The target was a DUF4286 domain-containing protein from the Microgenomates group.

Target sequence: MKVLQWSMTIPNNKEQAFIKWFDEFAGPTLEGFGAKKHELHKVEDKQIIGRQTLEKNRFIERVYFEDSFNLPDYFTNVKNNSEAHKLSQSYEEIFGATDIELRILVSP

Starting nanobody, numbered sequentially along the chain: QVQLVETGGGLVQPGGSLRLSCTASGFTSGFIVLRWVRQAPGKGLEWLSGIIVDDGDTTYADSVKGRFTISRDNAKNTLYLQMNSLQPDDTAVYFCAALVFTRNRPRGTLSVTDYWGQGTQVTVSS

Predicted starting complex, target first:
Amino acid sequence: MKVLQWSMTIPNNKEQAFIKWFDEFAGPTLEGFGAKKHELHKVEDKQIIGRQTLEKNRFIERVYFEDSFNLPDYFTNVKNNSEAHKLSQSYEEIFGATDIELRILVSP
Amino acid sequence: QVQLVETGGGLVQPGGSLRLSCTASGFTSGFIVLRWVRQAPGKGLEWLSGIIVDDGDTTYADSVKGRFTISRDNAKNTLYLQMNSLQPDDTAVYFCAALVFTRNRPRGTLSVTDYWGQGTQVTVSS
């Protein structure tokens, strides 16, 4: 599996609306670009192992693809779809997302 | 037929206050974000503030935080922008806007539509 993993901080007062919006609109739309599934996780604030950070309200979004999938096509298709582009902008503009990171995870 | 109509613009002295109103009608169901956006003479659009209709959560641009307050009267379908401590830099046309997310069925096509009012002029001058 290839995995696109976004992580971000969402302000406390926007958390409920963000989760609802993601489940109804963002997640299902991202799957429509060839993904097998999507997930949204909230990171527990306390580290179990390692340095305790001051960061709170971290969320992780994962979108899963088969190993043969062409990820550049996914990014191109999302960028060229006006509705998907508006979804991608909404994280910051509507939900106040900060410290957004993207990582690609691959099977070893 | 979504309609957004702004009122309450006008001339005000520096340090003064104004309250803008936006009557918003014609919405069907959906996830709705109402916003205030301004355009100063010769400049681009500047987003100021937004409110999520479902739960009333608000967001502000840093440039207006602490001076402007967005609010909504659900019974009247009216969005407000209270503007305090106005300065000449706040001179602009102020727009009410709505971003509406809909899905016509559980696995149907996403629609994201941006509706705009005609704008109301705010002038801050001594």

All structures and binding outcomes here are predictions, with no measurements behind them.

The first mutant, with tryptophan in place of Val112 in the binder's CDR3, read as a loss in predicted affinity. Valine had rested against the target's Glu83 and Lys86, whereas the mutant could not be placed with confidence. The indole may have been too bulky for that spot, and the starting design remained the parent.

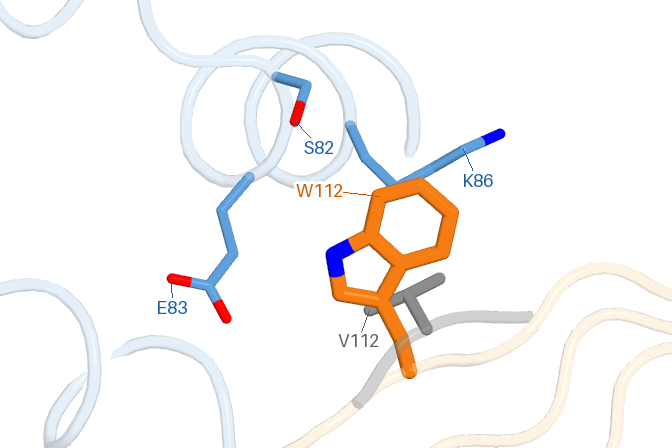
Tryptophan in place of Val112 near target Ser82, Glu83 and Lys86, with the old side chain gray, the new one orange and target residues blue. The close-ups each come from a single predicted structure, whose polar contacts are dashed; the text goes by what most predictions agree on, which may be fewer bonds.

With aspartate in place of Phe31 in CDR1, predicted binding worsened sharply. The phenyl ring had sat against an aromatic cluster on the target, formed by Trp21, Phe25 and Phe95, and no reliable pose emerged without it. A short, charged side chain would cover little of that surface and would probably be costly to bury.

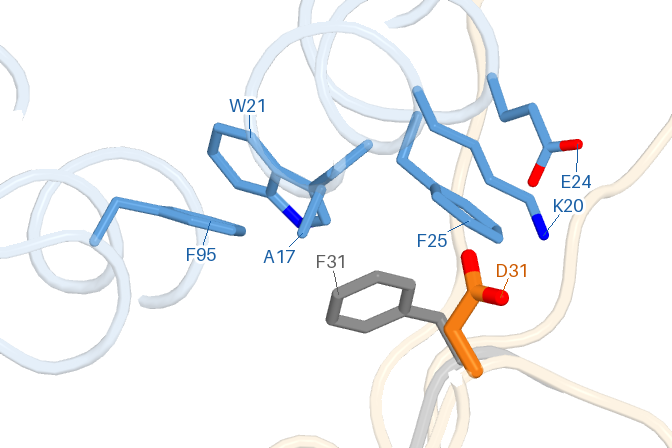
Aspartate in place of Phe31, laid onto the parent's pose, with target residues including Trp21, Phe25 and Phe95.

For the mutant with glutamate in place of Asp54 in CDR2, computed affinity held about steady. Both acids formed a salt bridge with target Lys20, so the extra methylene apparently added nothing. Aspartate was retained.

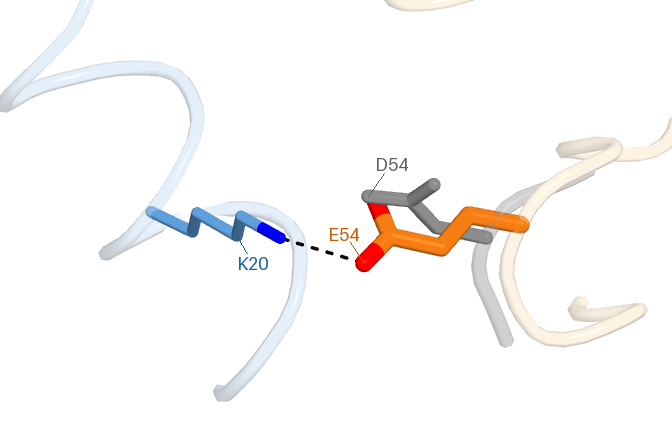
Glutamate in place of Asp54, beside target Lys20.

Glutamate in place of Arg103 in CDR3 was predicted to leave the nanobody binding far less tightly. Arginine had hydrogen-bonded to the backbone of target Glu24 and Phe25, while the mutant's position was uncertain. A carboxylate cannot donate hydrogen bonds, and it may also have been repelled by Glu24.

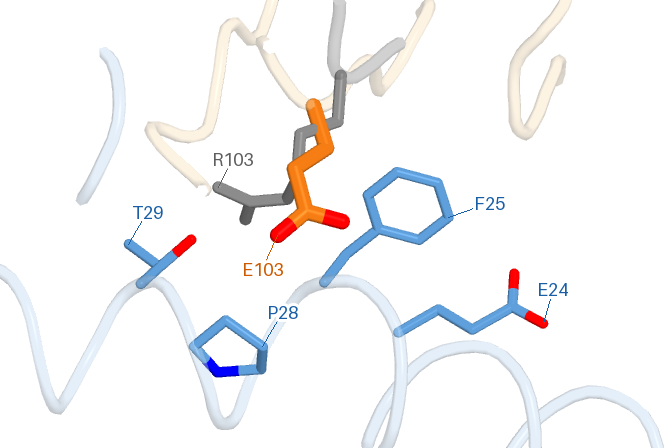
Glutamate in place of Arg103, with target Glu24, Phe25, Pro28 and Thr29.

Against the target, the mutant with glycine in place of Arg103 was predicted to perform on par with the parent, which stayed unchanged. Glycine gave up both backbone hydrogen bonds and only grazed target Phe25. Those bonds therefore seemed dispensable, and glutamate's penalty more likely came from what it introduced than from what it removed.

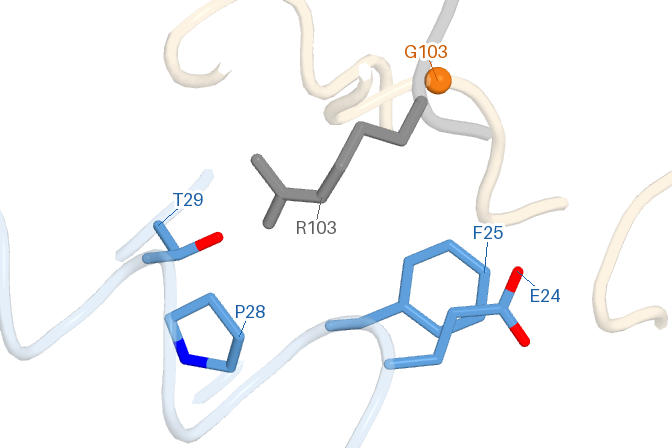
Glycine in place of Arg103, with target Glu24, Phe25, Pro28 and Thr29.

Tyrosine in place of Phe31 came out as a loss in expected affinity. The parent's packing against target Trp21, Phe25 and Phe95 gave way to an unreliable pose, although only a hydroxyl had been added. Together with the aspartate result, this suggested a site with little tolerance for polar groups.

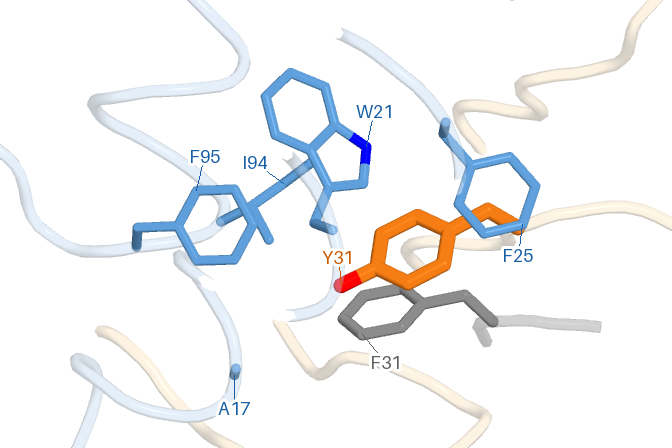
Tyrosine in place of Phe31, among target Ala17, Trp21, Phe25, Ile94 and Phe95.

With isoleucine in place of Val112, modelled binding improved, and this mutant became the parent. Isoleucine kept valine's contacts with target Glu83 and Lys86, reached Leu87 and made a backbone hydrogen bond to Glu83. Elsewhere, binder Asp57 gained a salt bridge to target Lys14, while binder Phe101 and Leu110 lost their packing against Leu87. One extra carbon apparently suited this stretch of helix where the much larger tryptophan had not.

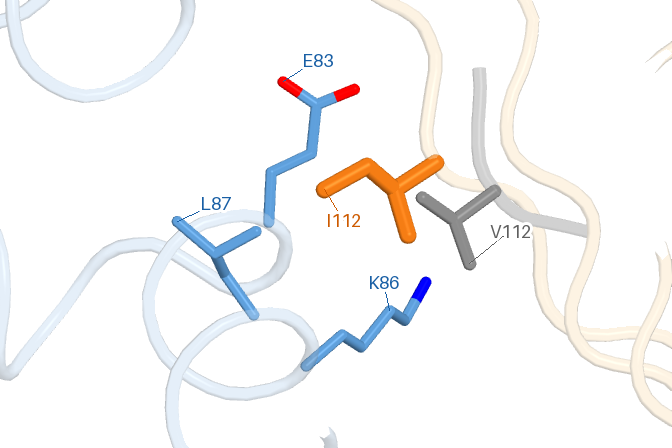
Isoleucine in place of Val112, with target Glu83, Lys86 and Leu87.

For the mutant with isoleucine in place of Thr102 in CDR3, predicted affinity declined. Either residue only brushed target Phe25, so the contacts did not explain the loss.

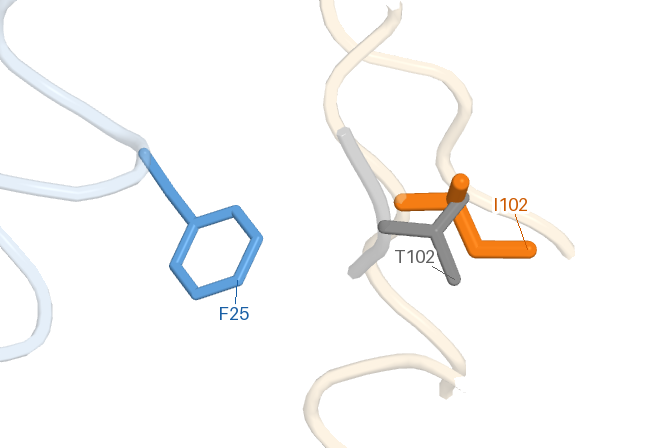
Isoleucine in place of Thr102, near target Phe25.

Valine in place of Arg103 was expected to leave the nanobody bound much more weakly. In this parent, arginine lay against target Glu24 and hydrogen-bonded to its backbone; with valine, no dependable complex was found. Since glycine had been tolerated, valine's branching close to the backbone may have crowded the site or strained the loop.

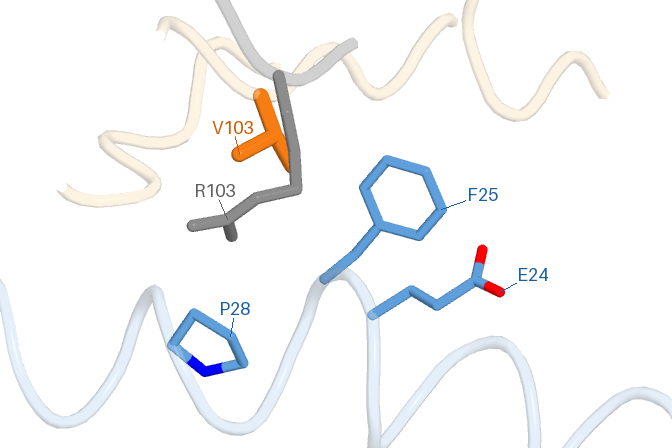
Valine in place of Arg103, with target Glu24, Phe25 and Pro28.

The mutant with proline in place of Arg103 performed worse than the parent in the prediction. Proline lost the contacts with target Glu24 and scarcely reached Phe25, and a new salt bridge from binder Arg107 to target Glu31 did not compensate. Like valine, proline restricts the backbone, which hinted that the loop needed freedom here.

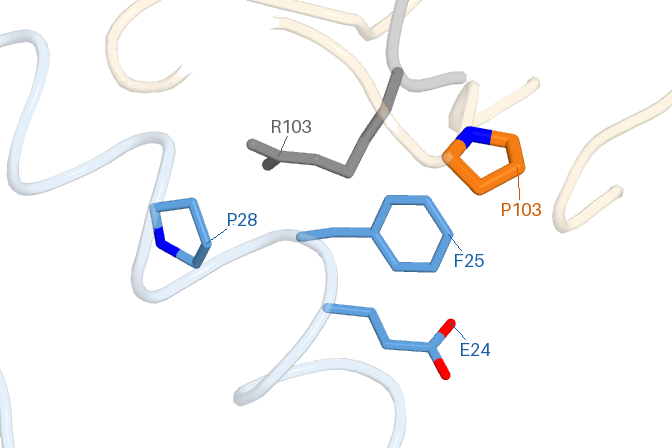
Proline in place of Arg103, with target Glu24, Phe25 and Pro28.

Leucine in place of Asp55 in CDR2 read as a large loss in computed affinity. The aspartate had made no consistent contact with the target, yet the mutant could not be positioned reliably. The contacts offered no explanation, though aspartates often stabilize turns and this one may have helped shape CDR2.

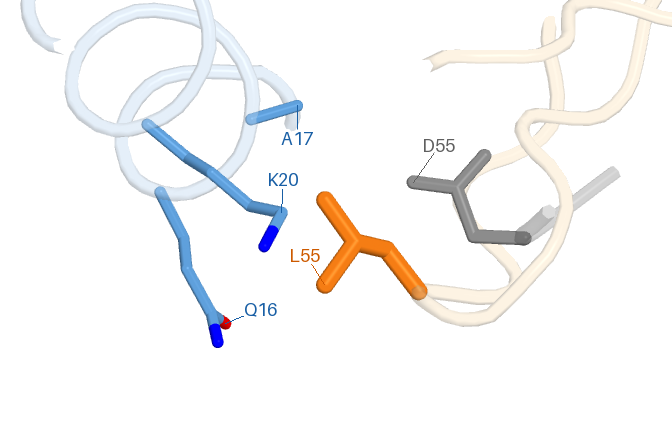
Leucine in place of Asp55, near target Gln16, Ala17 and Lys20.

With arginine in place of Ser111 in CDR3, predicted binding worsened. Serine had lightly touched target Glu83, and arginine found no lasting partner. Binder Ile52 and Phe101 gained packing against target Phe95 and Leu87, respectively. However, the binder lost the Asp57 salt bridge to target Lys14, the Ile112 backbone hydrogen bond to target Glu83 and the Asp114 contact with target Lys86. The long side chain may have shifted how the nanobody sat.

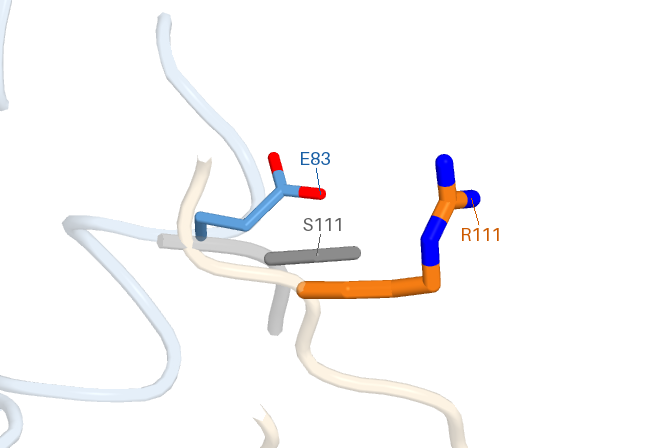
Arginine in place of Ser111, near target Glu83.

For the mutant with alanine in place of Thr113 in CDR3, modelled affinity fell. Both residues made only glancing contact with target Lys86, which left the decline unexplained.

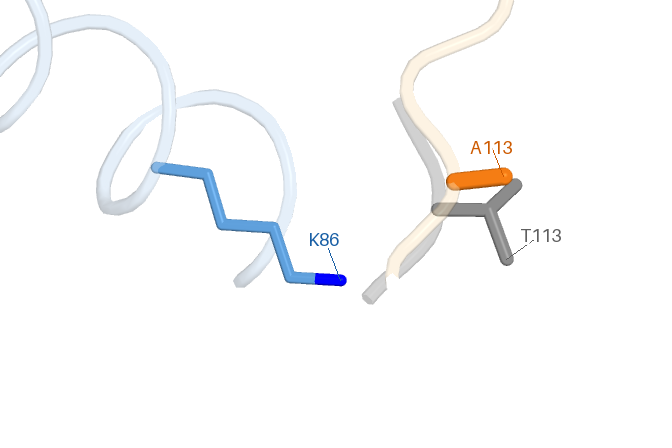
Alanine in place of Thr113, near target Lys86.

Alanine in place of Pro106 in CDR3 was predicted to leave the nanobody binding more tightly, and the edit was carried forward alongside Ile112. Neither residue held a stable contact with the target, but binder Phe31 gained packing against target Ile94. The benefit was presumably indirect, perhaps because the loop settled more easily without proline's ring.

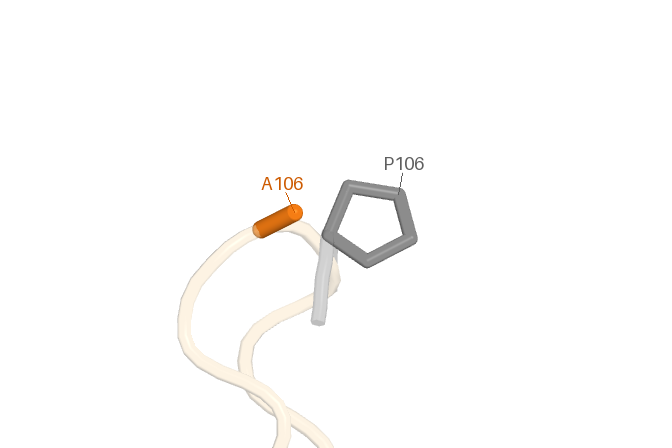
Alanine in place of Pro106, with no target residue close enough to be drawn.

Against the target, the mutant with threonine in place of Leu110 in CDR3 was predicted to outperform the parent, and it took over that role. Leucine had leaned on target Phe25, Pro28 and Thr29. Threonine kept the Pro28 contact and hydrogen-bonded to Thr29, while binder Arg103 gained packing against target Phe25 and Pro28. The smaller, polar side chain probably matched the target's threonine better and may have left room for the arginine.

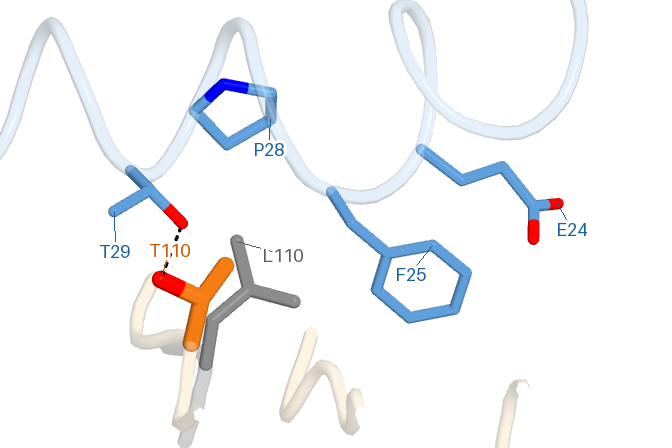
Threonine in place of Leu110, with target Glu24, Phe25, Pro28 and Thr29.

Phenylalanine in place of Thr110 came out as a steep loss in expected affinity. The hydrogen bond to target Thr29 and the packing against Pro28 disappeared, and the ring merely skimmed Phe25, Thr29 and Glu83. In CDR2, binder Thr59 traded its contacts with target Glu93 and its packing against Ile94 for hydrogen bonds to Lys14 and the Ile94 backbone. These distant changes suggested that the ring fitted poorly and displaced the binder.

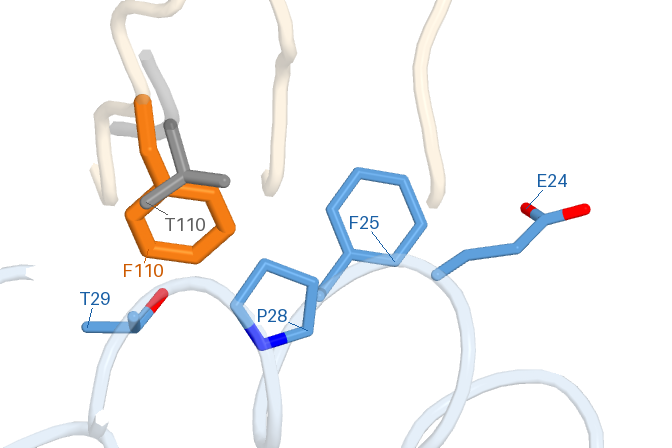
Phenylalanine in place of Thr110, with target Glu24, Phe25, Pro28 and Thr29.

With isoleucine in place of Phe101 in CDR3, computed binding worsened greatly. Phenylalanine had nestled against target Trp21, Phe25 and Ile94, and the mutant had no trustworthy pose. Hydrophobicity alone seemed insufficient, probably because isoleucine lacked the ring's reach and flat face.

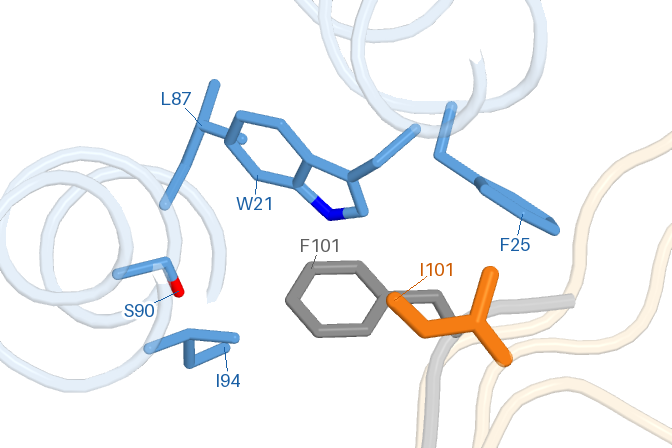
Isoleucine in place of Phe101, laid onto the parent's pose, with target Trp21, Phe25, Leu87, Ser90 and Ile94.

The best design combined isoleucine in place of Val112, alanine in place of Pro106 and threonine in place of Leu110. It was predicted to bind far better than the starting nanobody, and its interface was modelled with confidence.

Final sequence: QVQLVETGGGLVQPGGSLRLSCTASGFTSGFIVLRWVRQAPGKGLEWLSGIIVDDGDTTYADSVKGRFTISRDNAKNTLYLQMNSLQPDDTAVYFCAALVFTRNRARGTTSITDYWGQGTQVTVSS

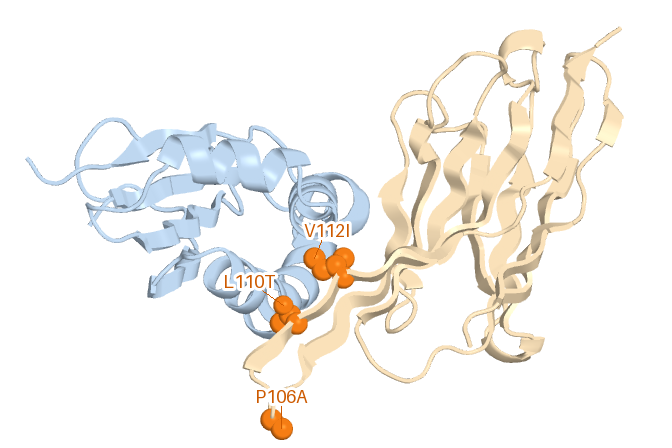
The whole final complex, with the target pale blue, the binder pale orange and the side chains that differ from the start as orange spheres.

Overall, the predictions favored phenylalanine at binder positions 31 and 101, covering the hydrophobic patch formed by the target's helical residues Trp21, Phe25, Ile94 and Phe95. Beside that core, they favored a small hydrogen-bonding side chain at 110, threonine, against target Pro28 and Thr29, and a medium aliphatic one at 112, isoleucine, against target Glu83, Lys86 and Leu87. Alanine was preferred to proline at binder position 106, either acid served at 54, and arginine or glycine served at 103. Further contacts, never edited directly, included binder Thr58 and Thr59 with target Lys14, and a salt bridge from binder Arg105 to target Glu24.

Within the binder, the predictions disfavored polar groups at 31, loss of the ring at 101, bulky aromatics at 110 or 112, and acidic or backbone-restricting residues at 103. They also favored keeping Asp55, Thr102, Ser111 and Thr113, which made little or no contact with the target, yet where each replacement tried lowered predicted affinity.